Interviewer: What is the target, and where does the binder sit?

Designer: It is a bacterial IraD/Gp25-like domain-containing protein. The site is an arginine-rich helix and a neighboring strand, against which a 77-residue minibinder lays two helices. All structures and outcomes here are computed predictions, not measurements.

Interviewer: The target sequence is: MIAPAAASIPRRAHWQLALGGDGYAQALDDLRQAIAIILTTRRGSDPLRPEFGSDLWRYLDHPIDRARPHLVREVYAAIRRWEPRVKIERVSVDLDEAHHLSIGVHFAAADGLSGLAEVRP

The starting binder is: DETLEDNKNELKQYKKLLVEYKKKARRLKREIKEGSGEKREKLKKAYEEQKEIIKETKEEIKNAIKEIKEKKKELRQ

The predicted pose of the binder on its target:
Amino acid sequence: MIAPAAASIPRRAHWQLALGGDGYAQALDDLRQAIAIILTTRRGSDPLRPEFGSDLWRYLDHPIDRARPHLVREVYAAIRRWEPRVKIERVSVDLDEAHHLSIGVHFAAADGLSGLAEVRP
Amino acid sequence: DETLEDNKNELKQYKKLLVEYKKKARRLKREIKEGSGEKREKLKKAYEEQKEIIKETKEEIKNAIKEIKEKKKELRQ
């Protein structure tokens, strides 16, 4: 196995693509997952990290127009605290095709990374 | 500073929401004048709720402006 690993062309191609093609997509997926975890974890639900997460749960049973400004505030606050690598450009709060609440976080990060994290809390 | 930019984006969102919510309140007010009976009473209830939504959105604008001012003060120090 050492000899195939010592054939380093696949490693060089993989290394050179780390933040280009597949590396770029992986970085976006990691940030999307981090955002989703923060927004779907109810503050106080993790006894090892009682302040981690968000308070979105307080507003999920309200009419969407009444909830929206509070949900926007909670998204900005939670992400600002727990995922500072991300700059939020816009937060959308809408109902999806099944009439479930959908929160979209349009974000930017270092090195020109940008994307959308959709979260259904 | 990126945190300050986040605060400014947040404020911009609240201002856009406020514009849309005020448009809805004006529409409801016109429909109340044209309606009658039970429909009019349902519209009045929706209008009062819309006024509360506007009030809450204005409060978020006020808080966001305060945070921007406080962040600018921190960055100067």
């Amino acid at each position: 196995m050492i000899a195939p690993a010592a054939a380093s062309i696949p490693r060089r191609a993989h290394w050179q693509l780390a933040l280009g093609g597949d590396g770029y997509a992986q970085a976006l997926d990691d940030l999307r997952q981090a955002i989703a975890i923060i927004l779907t974890t109810r503050r106080g639900s993790d006894p090892l990290r009682p302040e981690f997460g968000s308070d979105l749960w307080r507003y999920l049973d309200h009419p969407i127009d009444r909830a929206r400004p509070h949900l926007v505030r909670e998204v900005y606050a939670a992400i600002r605290r727990w995922e500072p690598r991300v700059k939020i450009e816009r937060v959308s709060v809408d109902l999806d095709e099944a009439h479930h609440l959908s929160i979209g976080v349009h974000f930017a990060a270092a090195d020109g990374l940008s994307g959308l994290a959709e979260v259904r809390p | 500073d990126e945190t300050l930019e986040d605060n400014k984006n947040e404020l911009k969102q609240y201002k856009k929401l406020l514009v849309e919510y005020k448009k809805k309140a004006r529409r409801l007010k016109r429909e109340i004048k044209e309606g009658s009976g039970e429909k009019r009473e349902k519209l009045k209830k929706a209008y009062e709720e819309q006024k509360e939504i506007i009030k809450e959105t204005k409060e978020e604008i006020k808080n966001a402006i305060k945070e921007i001012k406080e962040k600018k003060k921190e960055l100067r120090q």

What happens with Y21->K/K24->Y in the binder's first helix?

Designer: Predicted binding is greatly reduced. Binder Y21 rests against target D65 and hydrogen-bonds to its backbone and to target R68, while binder K24 forms a salt bridge with D65. The swapped variant cannot be placed reliably, suggesting that the positions of the ring and charge matter. The start remains the working design.

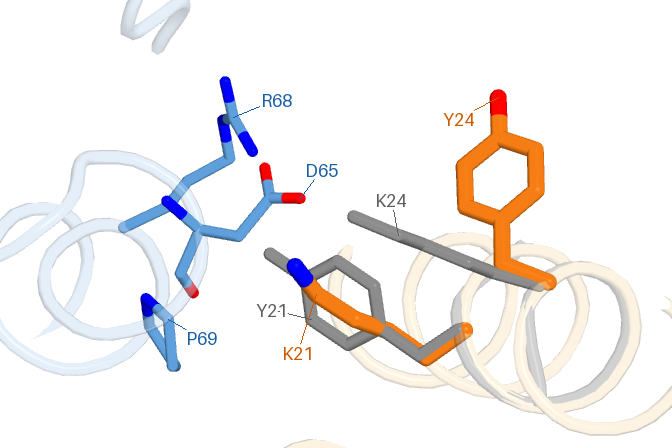
Y21->K/K24->Y is laid onto the earlier pose near target D65, R68 and P69, with old side chains gray, new ones orange and target residues blue. In every panel, a dashed line is a polar contact in that particular model; the text counts only contacts that most of the models share.

Interviewer: And D6->L, early in that helix?

Designer: It is predicted to weaken binding sharply. Binder D6 touches target K87 and hydrogen-bonds to the backbone of target I88. Leucine contacts target Y76, R80, K87 and I88 but cannot make that bond, and binder Y21 loses its bond to target R68. The added packing apparently fails to compensate.

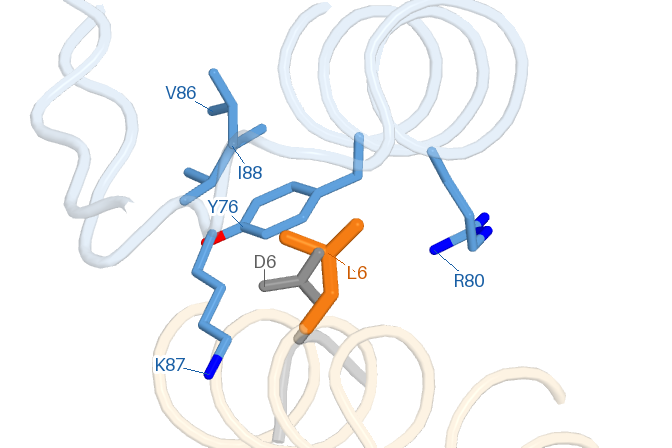
D6->L is shown with target Y76, R80, K87 and I88.

Interviewer: What about E2->L/K16->E?

Designer: Computed binding goes up. Neither original residue has a steady partner. Now L2, in the binder's opening loop, lies against target V86 and K87, and E16, in the first helix, forms a salt bridge with target R90. Nonpolar packing and charge pairing could each contribute. Both replacements enter the working design.

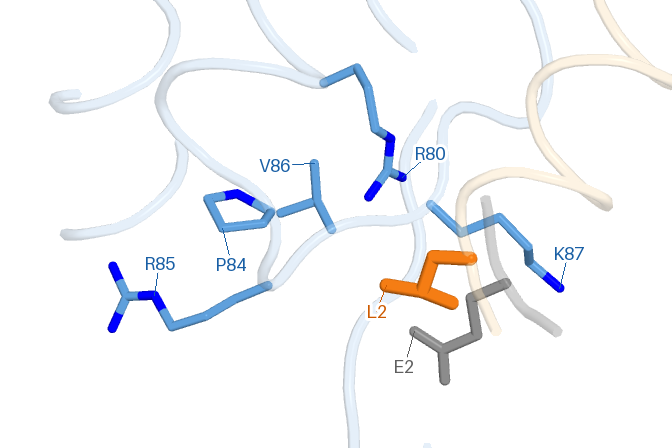
E2->L is shown with target R80, P84, V86 and K87.

Interviewer: How does D6->E/E60->D fare?

Designer: The pair is predicted to be harmful. In the working design, D6 touches target Y76, pairs with R80 and bonds to the I88 backbone, and glutamate does likewise. In the second helix, D60 keeps the contacts of E60 with target R73. However, binder T3, N9 and Y14 lose their packing against target R80, Y76 and P69, respectively. Changing side-chain lengths may disturb the wider fit even when charge is conserved.

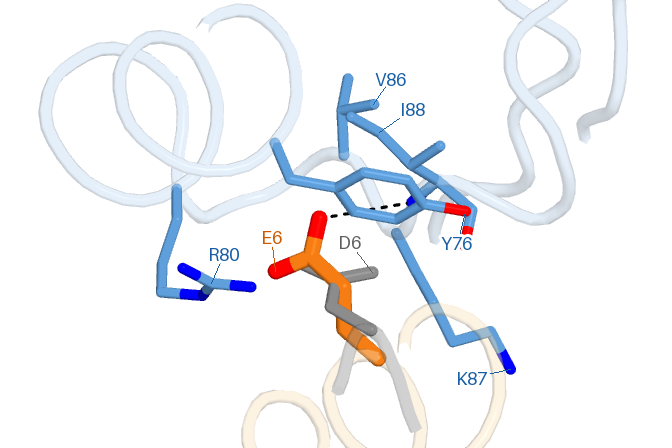
D6->E is shown with target Y76, R80 and I88.

Interviewer: What does K24->N do?

Designer: Computed binding goes down steeply. Asparagine is shorter than lysine and uncharged, so the salt bridge to target D65 disappears with no steady contact in its place. Binder Y21 also loses its hold on D65, and binder L17 leaves target P69. The lysine seems to secure this whole end of the helix.

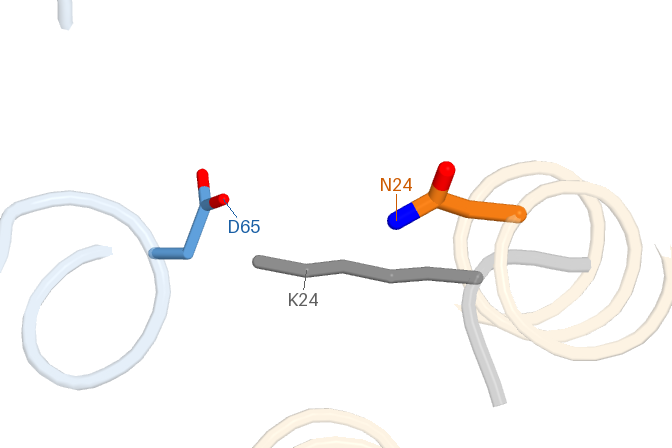
K24->N is shown with target D65.

Interviewer: And E60->D alone?

Designer: It is predicted to be strongly deleterious. Aspartate retains the salt bridge to target R73 but, being one carbon shorter, no longer lies against that side chain. Binder T3, N9 and Y14 lose the same contacts as with D6->E/E60->D. Reach therefore seems important at position 60, and D6->E may soften the damage in the paired variant.

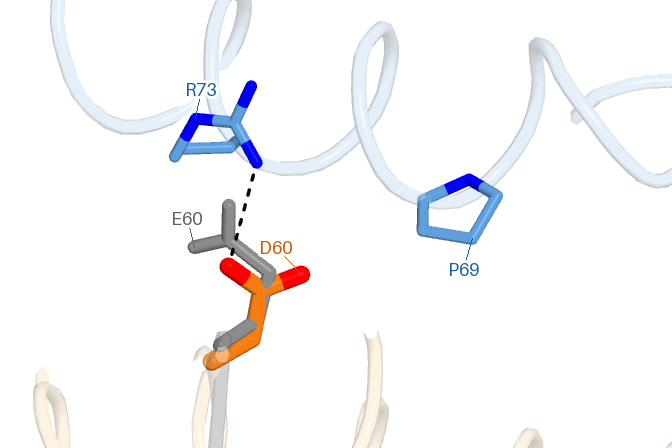
E60->D is shown with target P69 and R73.

Interviewer: What comes of Y21->M?

Designer: Predicted binding is reduced. Methionine touches target P69 but gives up tyrosine's packing against target D65 and its hydrogen bonds to the D65 backbone and target R68. A flexible nonpolar chain is probably a poor substitute for a hydroxyl-bearing ring at this polar patch.

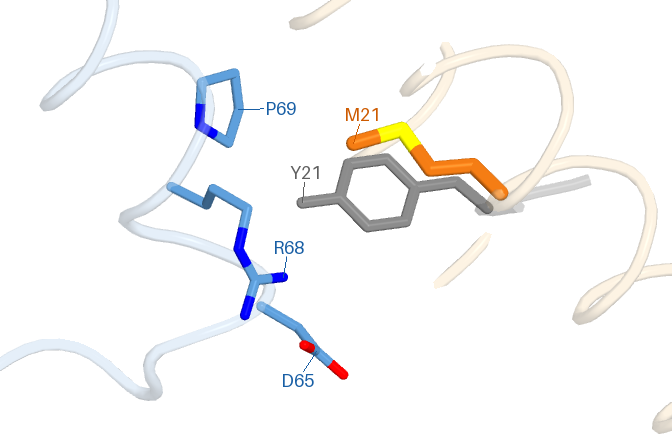
Y21->M is shown with target D65, R68 and P69.

Interviewer: How about L2->K/E16->R?

Designer: This is predicted to weaken binding. Leucine's contact with target V86 and K87 gives way to a lysine that only grazes target P84. Binder R16 merely brushes target R90, where glutamate makes a salt bridge. Although binder D6 gains contact with target K87, positive side chains plausibly suit this already positive surface less well.

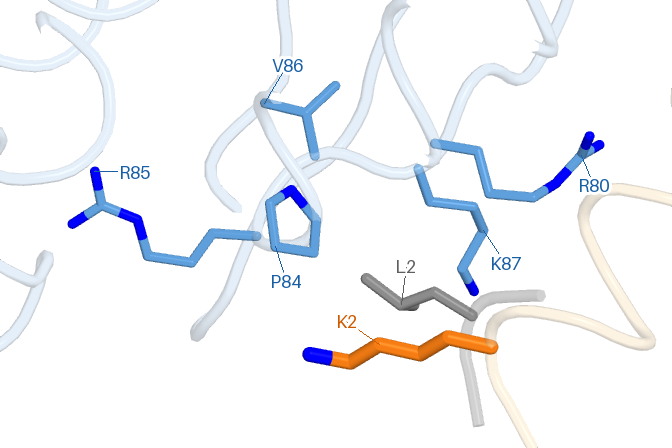
L2->K is shown with target P84, V86 and K87.

Interviewer: What happens with E5->D/Y21->R?

Designer: Predicted binding is greatly reduced, and no dependable bound arrangement emerges. Binder E5 normally lies along target K87 in a salt bridge, which a shorter acid might strain. Arginine at binder position 21 removes the ring beside target D65 and could repel target R68. Either replacement, or both, may be responsible.

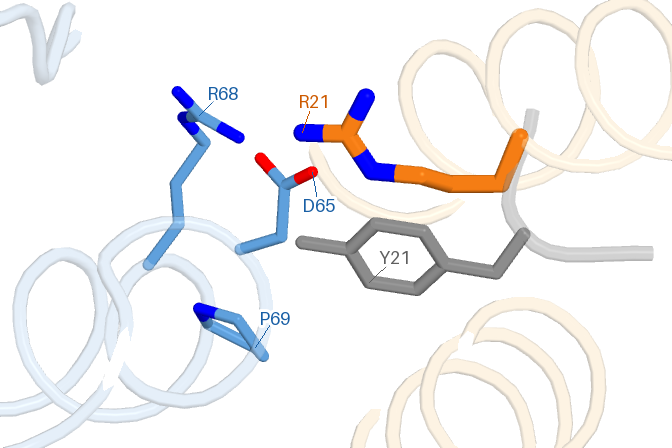
Y21->R is shown with target D65, R68 and P69.

Interviewer: And K24->A?

Designer: It is predicted to be very harmful, leaving the binder's placement uncertain. Alanine suits a helix but cannot form lysine's salt bridge to target D65. Together with the asparagine variant, this points to that charge pair as an anchor.

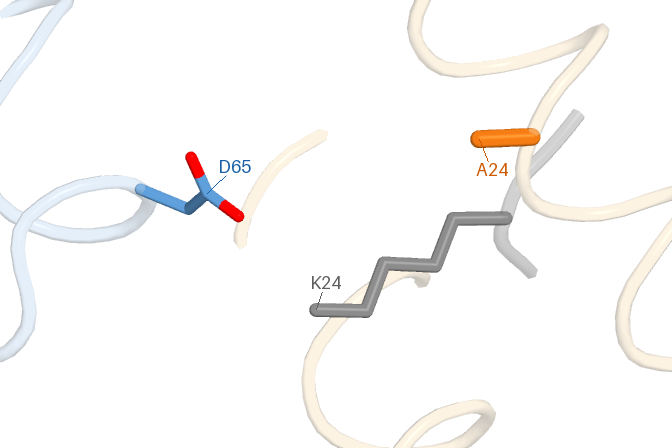
K24->A is shown with target D65.

Interviewer: What does E20->R do in the first helix?

Designer: Predicted binding is improved. Binder E20 has no steady target contact, while the arginine sits near target R68, another positive charge. That would ordinarily be unfavorable, so the contacts do not explain the gain. R20 joins the working design.

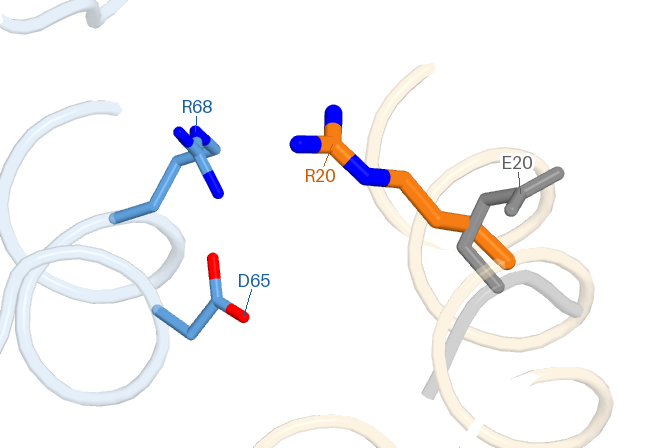
E20->R is shown with target D65 and R68.

Interviewer: How does N7->E/N9->K fare?

Designer: Computed binding goes down. Binder N7 hydrogen-bonds to target R80, which glutamate hardly reaches. Binder N9 touches target Y76 and E89 and bonds to the I88 backbone. Lysine gains a salt bridge to E89 but loses that backbone bond and the Y76 contact, and approaches the target's positive K87. Binder D6 also leaves Y76. The new charge pair seems not to repay these losses.

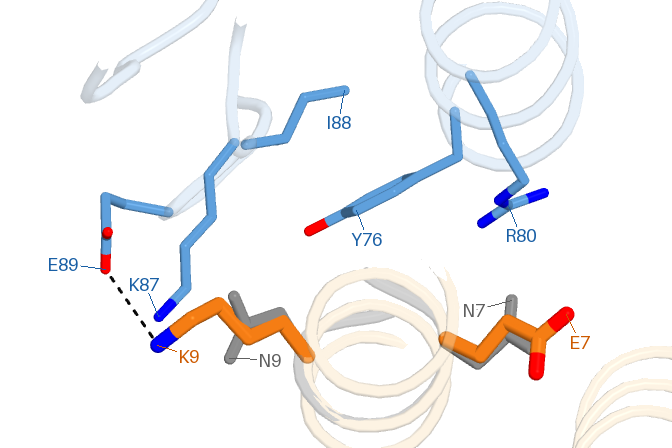
N7->E/N9->K is shown with target Y76, R80, K87, I88 and E89.

Interviewer: What about Q13->M/L17->R, midway along that helix?

Designer: The variant is predicted to be severely deleterious and has no reliable position on the target. Binder Q13 lies against target R90 and V91, hydrogen-bonding to Y76 and the V91 backbone, and methionine lacks the amide for that. Binder L17 rests against target R68 and P69, where arginine could bring repulsion. Their effects cannot be separated here.

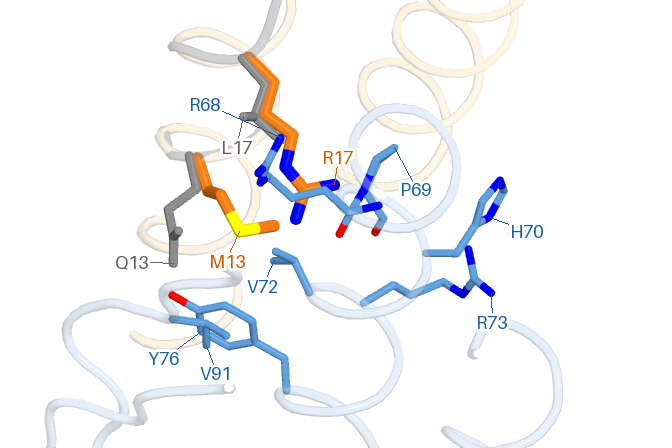
Q13->M/L17->R is laid onto the earlier pose near target R68, P69, Y76 and V91.

Interviewer: And N7->L/E60->M?

Designer: Together they are predicted to strengthen binding. Binder L7 gives up asparagine's bond to target R80 and only skims target R73. Binder M60 trades glutamate's salt bridge with R73 for packing against target P69 and H70, which may suit a long nonpolar chain.

Contacts shift elsewhere too. Binder L2 leaves target K87 for R73 and Y76, and binder E10 gains packing against R73, while binder D6 and Q13 lose their bonds to target I88 and Y76, respectively. Neither replacement can take the credit alone, and both pass into the working design.

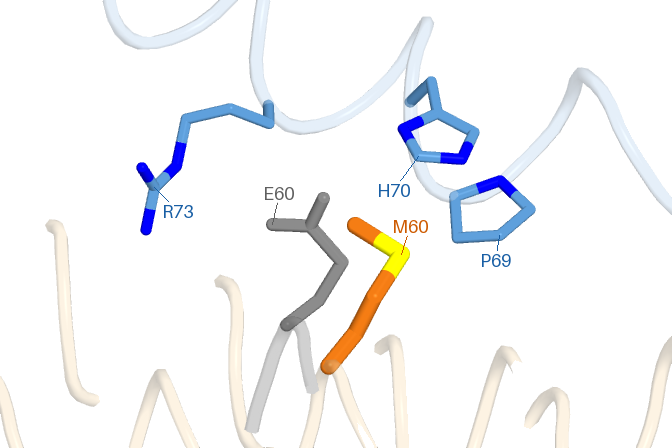
E60->M is shown with target P69, H70 and R73.

Interviewer: What comes of Q13->L?

Designer: It is predicted to be harmful. Leucine touches target V72 instead of R90 and V91, and cannot bond to the V91 backbone. Binder Y14 gains a bond to the backbone of target P69, but binder N9 loses contact with target Y76. Glutamine's amide probably helps tie the helix to the target strand.

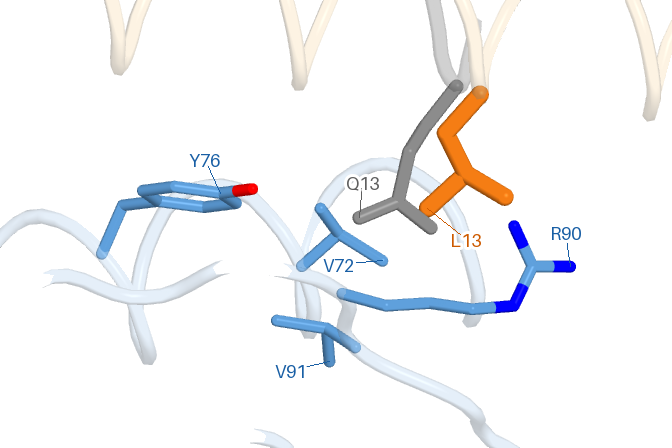
Q13->L is shown with target V72, Y76, R90 and V91.

Interviewer: How about E10->G?

Designer: Predicted binding is essentially unchanged. Binder E10 lies against target R73 and Y76 and forms a salt bridge with R73, whereas glycine scarcely meets Y76. Binder L2 exchanges target R73 for A77, and binder Q13 gains contact with target V72 and a bond to Y76, which may compensate. The working design keeps E10.

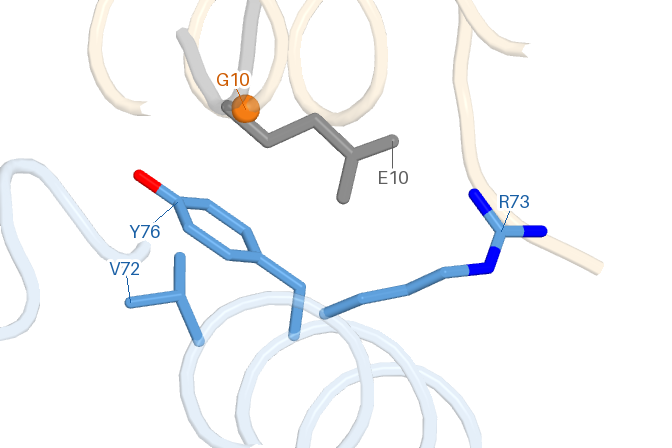
E10->G is shown with target V72, R73 and Y76.

Interviewer: Which design ranks highest overall?

Designer: The one carrying E2->L/N7->L/K16->E/E20->R/E60->M. Its predicted binding is greatly improved over the start, and its interface is modelled with confidence.

Its sequence is: DLTLEDLKNELKQYKELLVRYKKKARRLKREIKEGSGEKREKLKKAYEEQKEIIKETKEMIKNAIKEIKEKKKELRQ

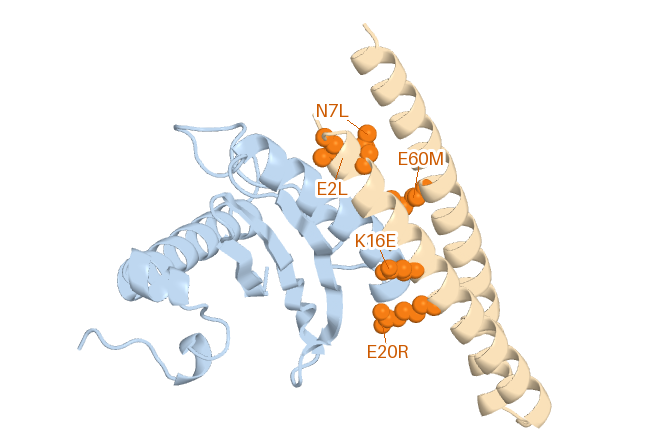
The whole complex shows the target in pale blue and the binder in pale orange, with side chains that differ from the start as orange spheres.

Interviewer: What does this target want from a binder?

Designer: The predictions favor a first helix with precisely placed polar groups. At one end, binder K24 supplies a long positive side chain for target D65, and binder Y21 a hydrogen-bonding ring for D65 and R68. The amides of binder N9 and Q13 meet the target backbone at I88 and V91, while the acids of binder E5 and D6 face target K87 and R80. Binder Y14 and L17 provide packing around target P69, though neither is varied alone.

They also favor, as pairs, nonpolar L2 with acidic E16 facing target R90, and L7 with a long nonpolar M60 beside target P69 and H70. Binder R20 is favored for unclear reasons, and the side chain of binder E10 appears dispensable.

On the binder, the predictions argue against removing the charge at 24, replacing the tyrosine at 21, putting leucine at 6 or 13, shortening 60 to aspartate, and probably adding positive charge beside target K87 and R90.